# Antibody mutations against a catechol 2,3-dioxygenase-like enzyme

The target is a catechol 2,3-dioxygenase-like lactoylglutathione lyase family enzyme from Actinomycetes.

Target sequence: MNPQPRFTLAATTLDAPDAHELAQFYQGLLGWPMRKVEPGWVEIAPPDGSPGLSFQTEPLFARPRWPSTRSEQQMMMHLDIEVNDLSSAVEHALALGATVADFQPQDDVRVLFDPAGHPFCLFVRTGPSA

Starting antibody Fv, with heavy and light chains each numbered sequentially: VH: QVQLVQSGAEVKKPGSSVKVSCKASGYAFSNHILSWVRQAPGQGLEYLGFILPIEDLRNYNEKFKGRVTITADKSTSTAYMELSSLRSEDTAVYYCARLLPNTDSERHRAVWGQGTMVTVSS VL: DVVMTQSPLSLPVTLGQPASISCRSSQSLLYYGSNTRLNWFQQRPGQSPRRLIYKASNRDSGVPDRFSGSGSGTDFTLKISRVEAEDVGVYYCMQSIQLRPTFGQGTKLEIK

In silico complex, binder last:
Amino acid sequence: MNPQPRFTLAATTLDAPDAHELAQFYQGLLGWPMRKVEPGWVEIAPPDGSPGLSFQTEPLFARPRWPSTRSEQQMMMHLDIEVNDLSSAVEHALALGATVADFQPQDDVRVLFDPAGHPFCLFVRTGPSA
Amino acid sequence: QVQLVQSGAEVKKPGSSVKVSCKASGYAFSNHILSWVRQAPGQGLEYLGFILPIEDLRNYNEKFKGRVTITADKSTSTAYMELSSLRSEDTAVYYCARLLPNTDSERHRAVWGQGTMVTVSS
Amino acid sequence: DVVMTQSPLSLPVTLGQPASISCRSSQSLLYYGSNTRLNWFQQRPGQSPRRLIYKASNRDSGVPDRFSGSGSGTDFTLKISRVEAEDVGVYYCMQSIQLRPTFGQGTKLEIK
Repeated sequence: MNPQPRFTLAATTLDAPDAHELAQFYQGLLGWPMRKVEPGWVEIAPPDGSPGLSFQTEPLFARPRWPSTRSEQQMMMHLDIEVNDLSSAVEHALALGATVADFQPQDDVRVLFDPAGHPFCLFVRTGPSA
Repeated sequence: QVQLVQSGAEVKKPGSSVKVSCKASGYAFSNHILSWVRQAPGQGLEYLGFILPIEDLRNYNEKFKGRVTITADKSTSTAYMELSSLRSEDTAVYYCARLLPNTDSERHRAVWGQGTMVTVSS
Repeated sequence: DVVMTQSPLSLPVTLGQPASISCRSSQSLLYYGSNTRLNWFQQRPGQSPRRLIYKASNRDSGVPDRFSGSGSGTDFTLKISRVEAEDVGVYYCMQSIQLRPTFGQGTKLEIK
């Protein structure tokens, strides 16, 4: 018998100028407890044990450019975060230090930048309200 | 170049309303908080409230709740502040401002309008 | 609301001498790391306010290097190393830890 290798996604890691500062932002945004705090490394995760976020201090960090250009640092990846109400979620994110991106391609999505400059999306599911 | 240009001075009677306009240029008007701040003669700065036009998100100082309405017209990049049931204590210069208190980018500087004097007298 | 308290409220200074303005907040303004949500504004006579300092210690573009901000937590200071005639006006601190900010009472700087 040849057992298949098993893969489990543990977390997504974001680079930042200061891992602790960016972790505090997402802790306030998502309400997830910190699981590990070390110099240059922080982990947060939902209480239910699903994959969390990790934050790594990168001394050479460069803010990504969005919308992308050929010659500048691209975002590569971004978080999509479902919310129950865009207005209140945006207000909360702004209070935590996010900014609203100048370009907004969709009405049911808001593109913001976190304090390190990572683009991320807040969105609501389209269709009838629950 | 970021600019905020406000409507001209107004003289009002007690019990009436005033609506001050603030036309923005040089930035993505809809995507930034625009604040209203007033200053009575010889007094300090008093925050009235803000709007984030893209969400029509409005937040008012409790002192003025029920009397202040802040709106925006995204198509003309113009914000409005309306203060109702005017009293002599509402005599002040009214400013619109993009304060940007939580950004550290040079291209996102704080900018104030020139101010609009509103005089409330009988 | 976070209460901002400035001292002194009136500050007469001799030209060329240093000036120092204190601001105290009713809550910590430290958000994370070095992100302290304290701002300083200058209002010259007859003019709109302009920002001098953001994040407690960062000078805004075009602000002379004789202006400096310091402090953390709840206690903050704006310093002018050598007061010039154009520095006459009222100086305000403003907290931005809350989405709706509040101002200190102002410090009127005058030349004696």

All structures and binding effects described here are predicted by computer, and none has been measured.

## 1. Light Y31V and L99S

What happens when two light-chain side chains shrink? Light Tyr31 in CDR-L1 lies against target Leu96 and hydrogen-bonds to its backbone, while light Leu99 in CDR-L3 rests on target Glu91, Leu94 and Ala95.

Result: The mutant comes out far behind the start in the prediction. The model cannot place it reliably on the target. Lost hydrophobic contact is a plausible cause, but neither mutation can be singled out.

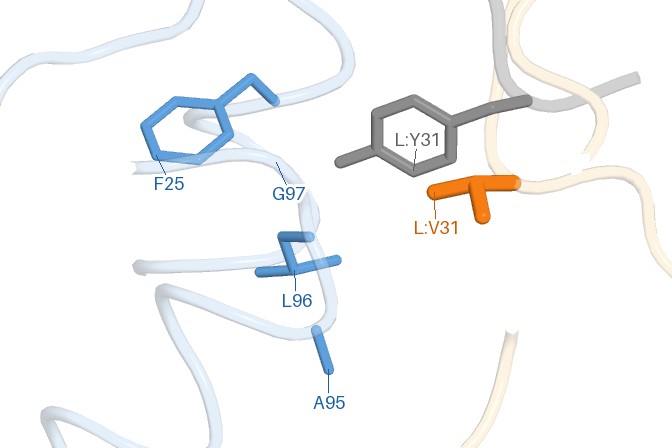
Light Y31V, with the old side chain gray, the new one orange, and target Phe25, Ala95, Leu96 and Gly97 blue. These views use one predicted model apiece and draw its polar contacts as dashes; a bond that most other predictions lack is treated as absent in the text.

## 2. Heavy L52V and light S34D

How much do residues with little direct contact matter? Heavy Leu52 in CDR-H2 only grazes target Val90 and Leu94, and light Ser34 in CDR-L1 has no consistent partner.

Result: Predicted affinity is much lower, with no dependable binding arrangement. Valine may leave a gap, or aspartate may be repelled by acidic target residues near CDR-L1.

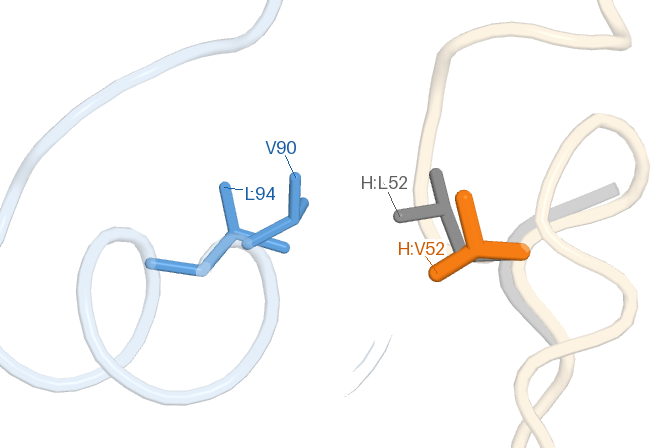
Heavy L52V, overlaid on the earlier design's complex, beside target Val90 and Leu94.

## 3. Heavy N31H and E55S

What follows from exchanging two polar contact residues? Heavy Asn31 in CDR-H1 touches target Val100 and Asp102 and hydrogen-bonds to the backbone of Ala101 and Asp102. Heavy Glu55 in CDR-H2 lies against target Ser87, Val90 and Arg110, forming a salt bridge with the arginine.

Result: By the model, this mutant is far less likely to bind. Its placement is uncertain. Serine cannot keep the salt bridge, and histidine may fit the target backbone poorly, so either could be responsible.

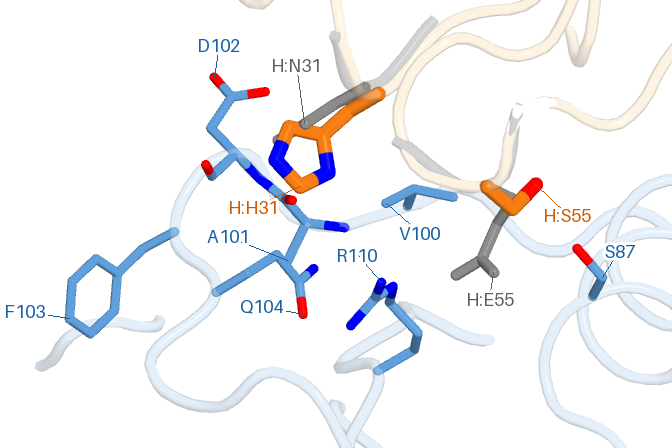
Heavy N31H and E55S, overlaid on the earlier complex, with target residues including Ser87, Val100, Asp102 and Arg110.

## 4. Heavy L57Y

How does an aromatic ring fare in place of heavy Leu57? This CDR-H2 residue leans on Glu91 in a target helix.

Result: The mutant scores far below the start, and no convincing complex emerges. Tyrosine may be too bulky to sit against the helix.

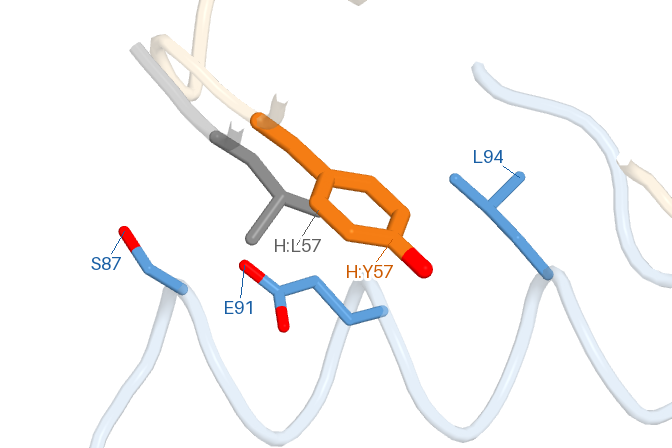
Heavy L57Y beside target Ser87, Glu91 and Leu94.

## 5. Heavy I33Y

What does tyrosine do in CDR-H1? Heavy Ile33 makes a hydrophobic contact with target Leu94, on the same helix.

Result: Predicted affinity is far lower, so the start remains the best design so far. The model finds no trustworthy fit, perhaps because the ring crowds the helix.

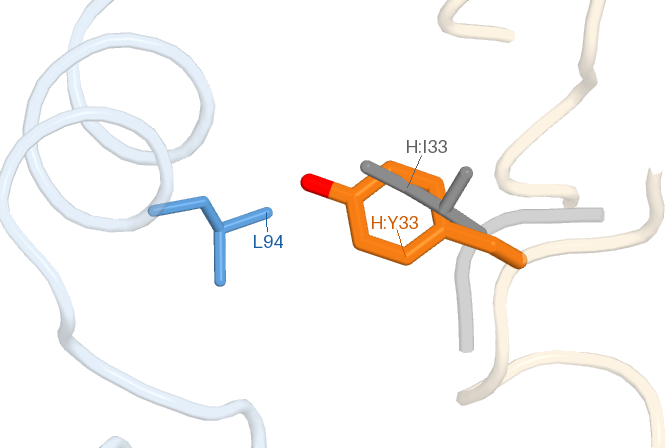
Heavy I33Y next to target Leu94.

## 6. Heavy I33L and S105D

What if heavy Ile33, which touches target Leu94, changes only its branching while CDR-H3 acquires an acid? Heavy Ser105 makes no lasting contact with the target.

Result: This mutant comes out ahead in the prediction, and both mutations are carried forward. Neither new residue holds a steady target contact. Heavy Asn59 loses its hydrogen bond to target Glu91, and heavy Arg107 approaches the like-charged target Arg65, so the contacts do not explain the gain.

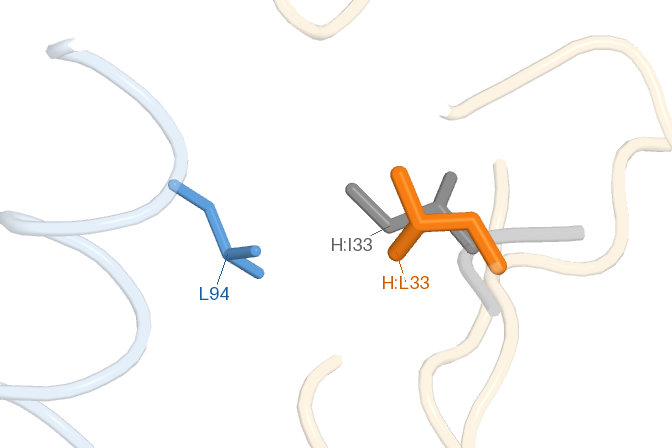
Heavy I33L next to target Leu94.

## 7. Heavy I54V and light S34N

What comes of trimming heavy Ile54 and lengthening light Ser34? The isoleucine, in CDR-H2, rests against target Gln104 and Arg110, while the serine has no regular partner.

Result: The pair scores below the best design so far. Light Asn34 gains a backbone hydrogen bond with target Glu21, and contacts with target Leu86 and Glu91 appear elsewhere. However, heavy Val54 no longer reaches target Gln104, and heavy Glu55 loses its packing against target Arg110. A looser fit there may outweigh the additions.

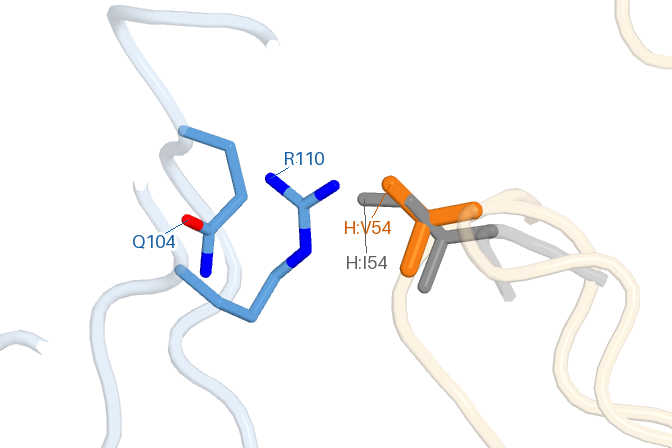
Heavy I54V with target Gln104 and Arg110.

## 8. Heavy P101Y and R107P

How does CDR-H3 respond to losing one proline and gaining another? Heavy Pro101 sits on target Thr99, and heavy Arg107 lies near target Arg65.

Result: Binding is less likely, by the model. Neither replacement keeps in contact with the target. Any relief of charge repulsion may be outweighed by the lost packing or an altered loop shape.

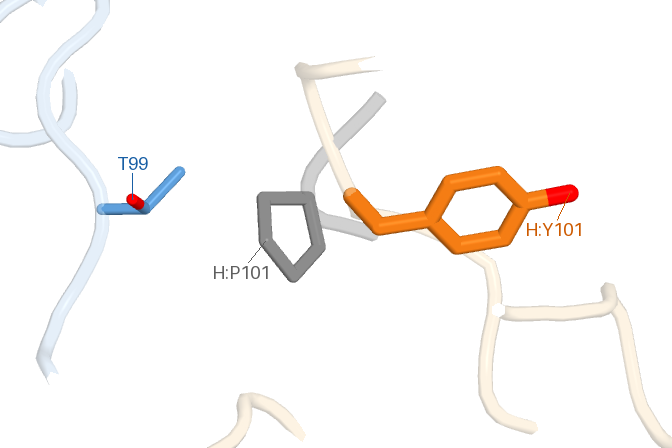
Heavy P101Y near target Thr99.

## 9. Heavy E55Y

What happens when a ring replaces the charge of heavy Glu55? The glutamate touches target Ser87 and Val90 and pairs with target Arg110.

Result: The mutant falls far behind in the prediction and has no reliable bound structure. Because this mutation stands alone, it shows that the position matters, probably through both the salt bridge and the side chain's fit.

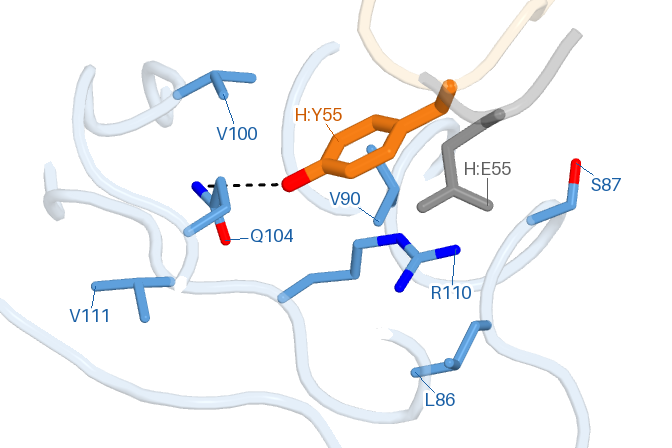
Heavy E55Y among target residues including Ser87, Val90, Gln104 and Arg110.

## 10. Light Y31L and Y32N

What is the effect of replacing neighboring tyrosines in CDR-L1? Light Tyr31 now touches target Leu96, Gly97 and Pro115 and hydrogen-bonds to the Gly97 backbone. Light Tyr32 lies against target Glu21, Phe25 and Pro115.

Result: Predicted affinity is higher, and both mutations are kept. Light Leu31 retains contact with target Leu96, while light Asn32 meets target Glu21 and Gln24. Light Gly33 adds a backbone hydrogen bond to target Gln24, and light Leu99 regains target Glu91. The smaller side chains may let the loop settle against this polar helix, though their separate contributions are unknown.

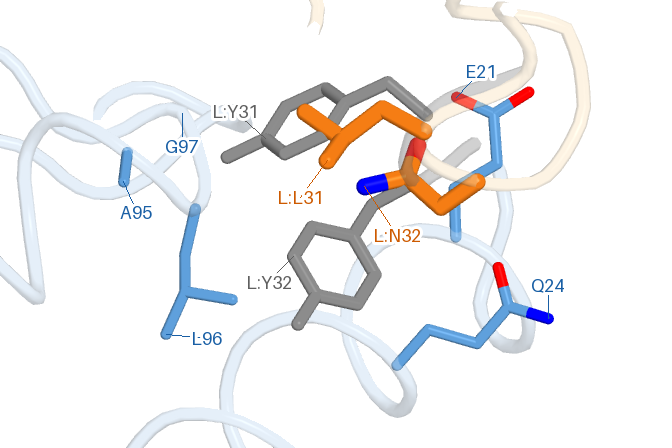
Light Y31L and Y32N, with the old binder overlaid on the new complex, near target Glu21, Gln24, Ala95, Leu96 and Gly97.

## 11. Light S34K

What does a positive charge do at light position 34? In the best design so far, the serine hydrogen-bonds to target Glu21 through both backbone and side chain.

Result: The mutant scores above that design and replaces it. Light Lys34 lies along target Asp18 and Glu21, forming a salt bridge with Asp18. Light Asn32 gains contact with target Phe25 and a hydrogen bond to the target Leu96 backbone, while light Gly33 loses its bond to target Gln24. Lysine's reach and charge probably suit this acidic patch.

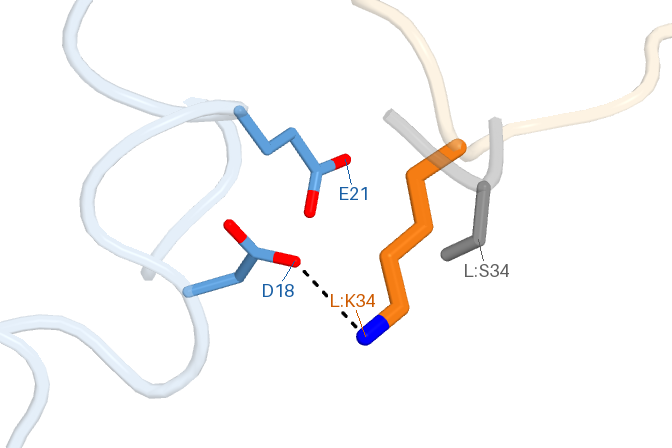
Light S34K with target Asp18 and Glu21.

## 12. Heavy L57H and light R37Q

How do histidine and glutamine serve in CDR-H2 and CDR-L1? Heavy Leu57 rests on target Glu91, and light Arg37 just brushes target Gly97.

Result: Predicted affinity is lower. Heavy His57 hydrogen-bonds to target Ser87 and Glu91, heavy Asn59 also bonds to that glutamate, and heavy Leu33 reaches target Leu94. Light Gln37 has no steady partner. The contacts do not readily explain the decline, though new hydrogen bonds need not repay the cost of removing water from polar groups.

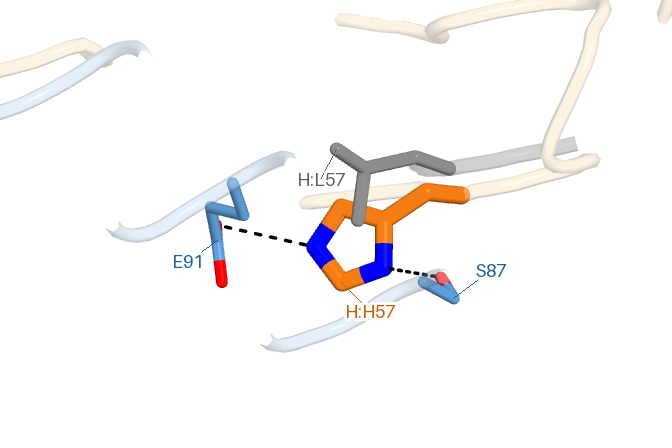
Heavy L57H beside target Ser87 and Glu91.

## 13. Heavy E55D and light I97D

What does aspartate do at these two sites? Heavy Glu55 spans target Ser87, Val90 and Arg110, whereas light Ile97 in CDR-L3 only skims target Ala95.

Result: The model rates this mutant much less likely to bind. Heavy Asp55 keeps the salt bridge to target Arg110 but loses Ser87 and Val90. Light Asp97 makes no stable contact, and light Lys34 and Asn32 lose target Asp18 and Gln24, respectively. Length may matter alongside charge at heavy position 55, although the light-chain mutation could also be responsible.

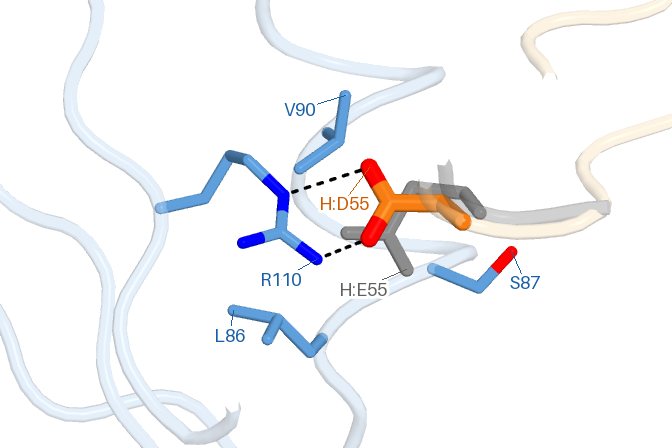
Heavy E55D with target Leu86, Ser87, Val90 and Arg110.

## 14. Heavy E55Y and R107Q

What if two charged residues become neutral? Heavy Glu55 pairs with target Arg110. Heavy Arg107 by now forms a salt bridge with target Asp102 and hydrogen-bonds to the target Val100 backbone.

Result: This combination scores far below the best design so far. Heavy Tyr55 touches target Val90, Val100 and Arg110 and hydrogen-bonds to Gln104, but heavy Gln107 disengages, and both salt bridges disappear. Target Asp102 gains a bond from heavy Asn31 while losing heavy Ala28 and His32. Lost charge pairing is a likely cause, and mutant 9 suggests that E55Y alone could suffice.

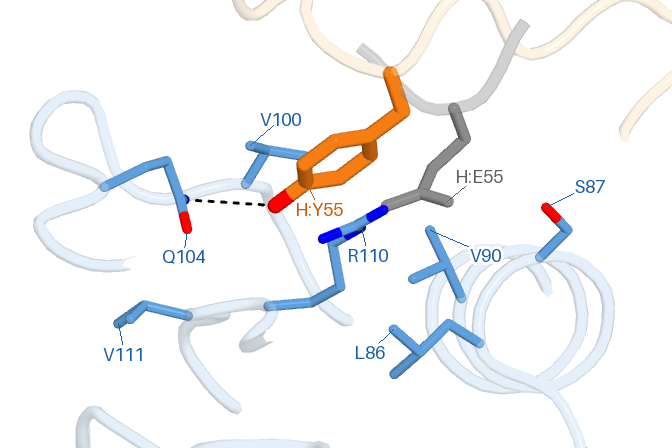
Heavy E55Y among target residues including Val90, Val100, Gln104 and Arg110.

## 15. Light N32H and L99I

How do a new ring and a shifted branch affect the light chain? Light Asn32 meets target Glu21, Gln24 and Phe25 and bonds to the Leu96 backbone. Light Leu99 covers target Glu91, Leu94 and Ala95.

Result: In the prediction, the mutant comes out far behind. Light His32 preserves the asparagine's contacts and adds packing against target Leu96, and heavy Asn59 bonds to target Glu91. Light Ile99, however, loses target Leu94 and Ala95. That hydrophobic loss is a plausible cause, though neither mutation is tested alone.

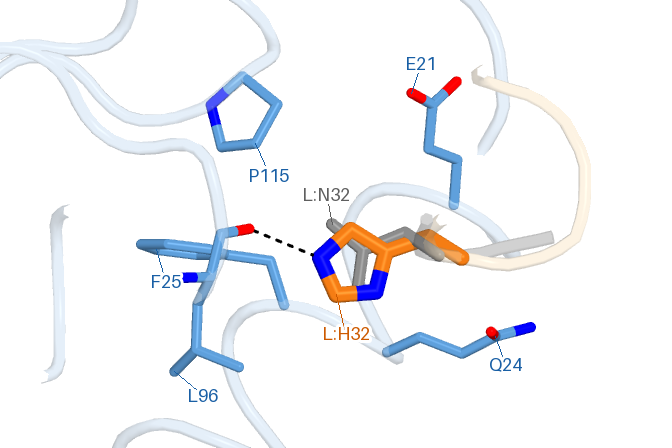
Light N32H with target Glu21, Gln24, Phe25, Leu96 and Pro115.

## 16. Light G33T

What happens when light Gly33 acquires a side chain? This CDR-L1 residue has only a glancing contact with target Gln24.

Result: The mutant is less likely to bind, by the model. The threonine makes faint contact with target His20, Glu21 and Gln24. Meanwhile, light Asn32 loses target Phe25 and its bond to Leu96, and light Lys34 slips off target Glu21. Glycine may allow a backbone shape that positions both neighbors.

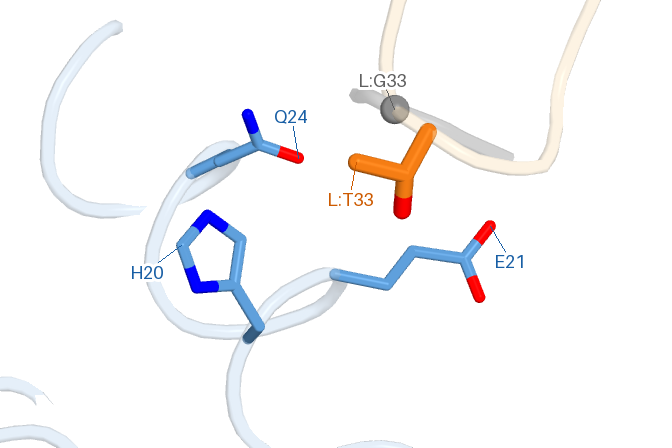
Light G33T near target His20, Glu21 and Gln24.

## 17. Heavy N31E and light K34R

What comes of adding an acid to CDR-H1 and exchanging bases in CDR-L1? Heavy Asn31 hydrogen-bonds to the backbone of target Ala101 and Asp102, while light Lys34 engages target Asp18 and Glu21.

Result: Predicted affinity is much lower. Light Arg34 keeps the lysine's contacts, including the salt bridge, and light Gly33 regains its bond to target Gln24. Heavy Glu31 touches target Val100, Ala101 and Asp102 but loses the backbone hydrogen bonds. That loss, with an acid now beside target Asp102, seems the likelier explanation, although the mutations are not separated.

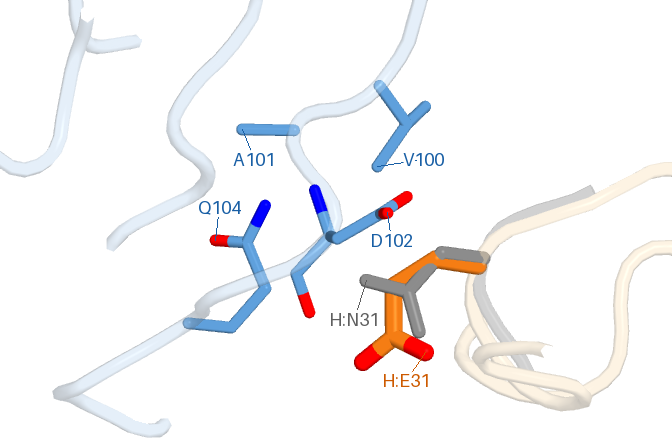
Heavy N31E with target Val100, Ala101, Asp102 and Gln104.

## Which design ranks highest overall?

Mutant 11, carrying heavy I33L and S105D with light Y31L, Y32N and S34K, comes out far ahead of the start in the prediction, and its interface is modelled with confidence.

Its sequence: VH: QVQLVQSGAEVKKPGSSVKVSCKASGYAFSNHLLSWVRQAPGQGLEYLGFILPIEDLRNYNEKFKGRVTITADKSTSTAYMELSSLRSEDTAVYYCARLLPNTDDERHRAVWGQGTMVTVSS VL: DVVMTQSPLSLPVTLGQPASISCRSSQSLLLNGKNTRLNWFQQRPGQSPRRLIYKASNRDSGVPDRFSGSGSGTDFTLKISRVEAEDVGVYYCMQSIQLRPTFGQGTKLEIK

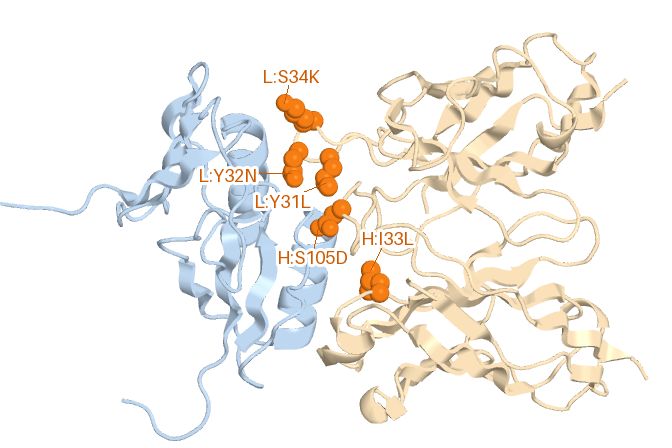
The whole final complex, with the target pale blue, the binder pale orange, and side chains that differ from the start as orange spheres.

## What does this target want from a binder?

The predictions favor opposite charges with enough reach: heavy Glu55 for target Arg110, light Lys34 for target Asp18, and heavy Arg107 for target Asp102. Single mutations support the first two, while the third rests on modelled contacts and paired mutations.

They also favor aliphatic side chains of moderate size. Heavy Leu57 and light Leu99 meet the target helix around Glu91, light Leu31 meets target Leu96, and heavy Ile54 lies against target Gln104 and Arg110. Asparagines at heavy position 31 and light position 32 hydrogen-bond to the target backbone, while light Gly33 and heavy Pro101 may preserve useful loop shapes. Much of this evidence comes from paired mutations.

The clearest things to avoid are tyrosine at heavy positions 33, 55 and 57 and threonine at light position 33. Less directly, the predictions disfavor shortening heavy Glu55 or replacing heavy Asn31 or light Leu99, even with a closely related residue.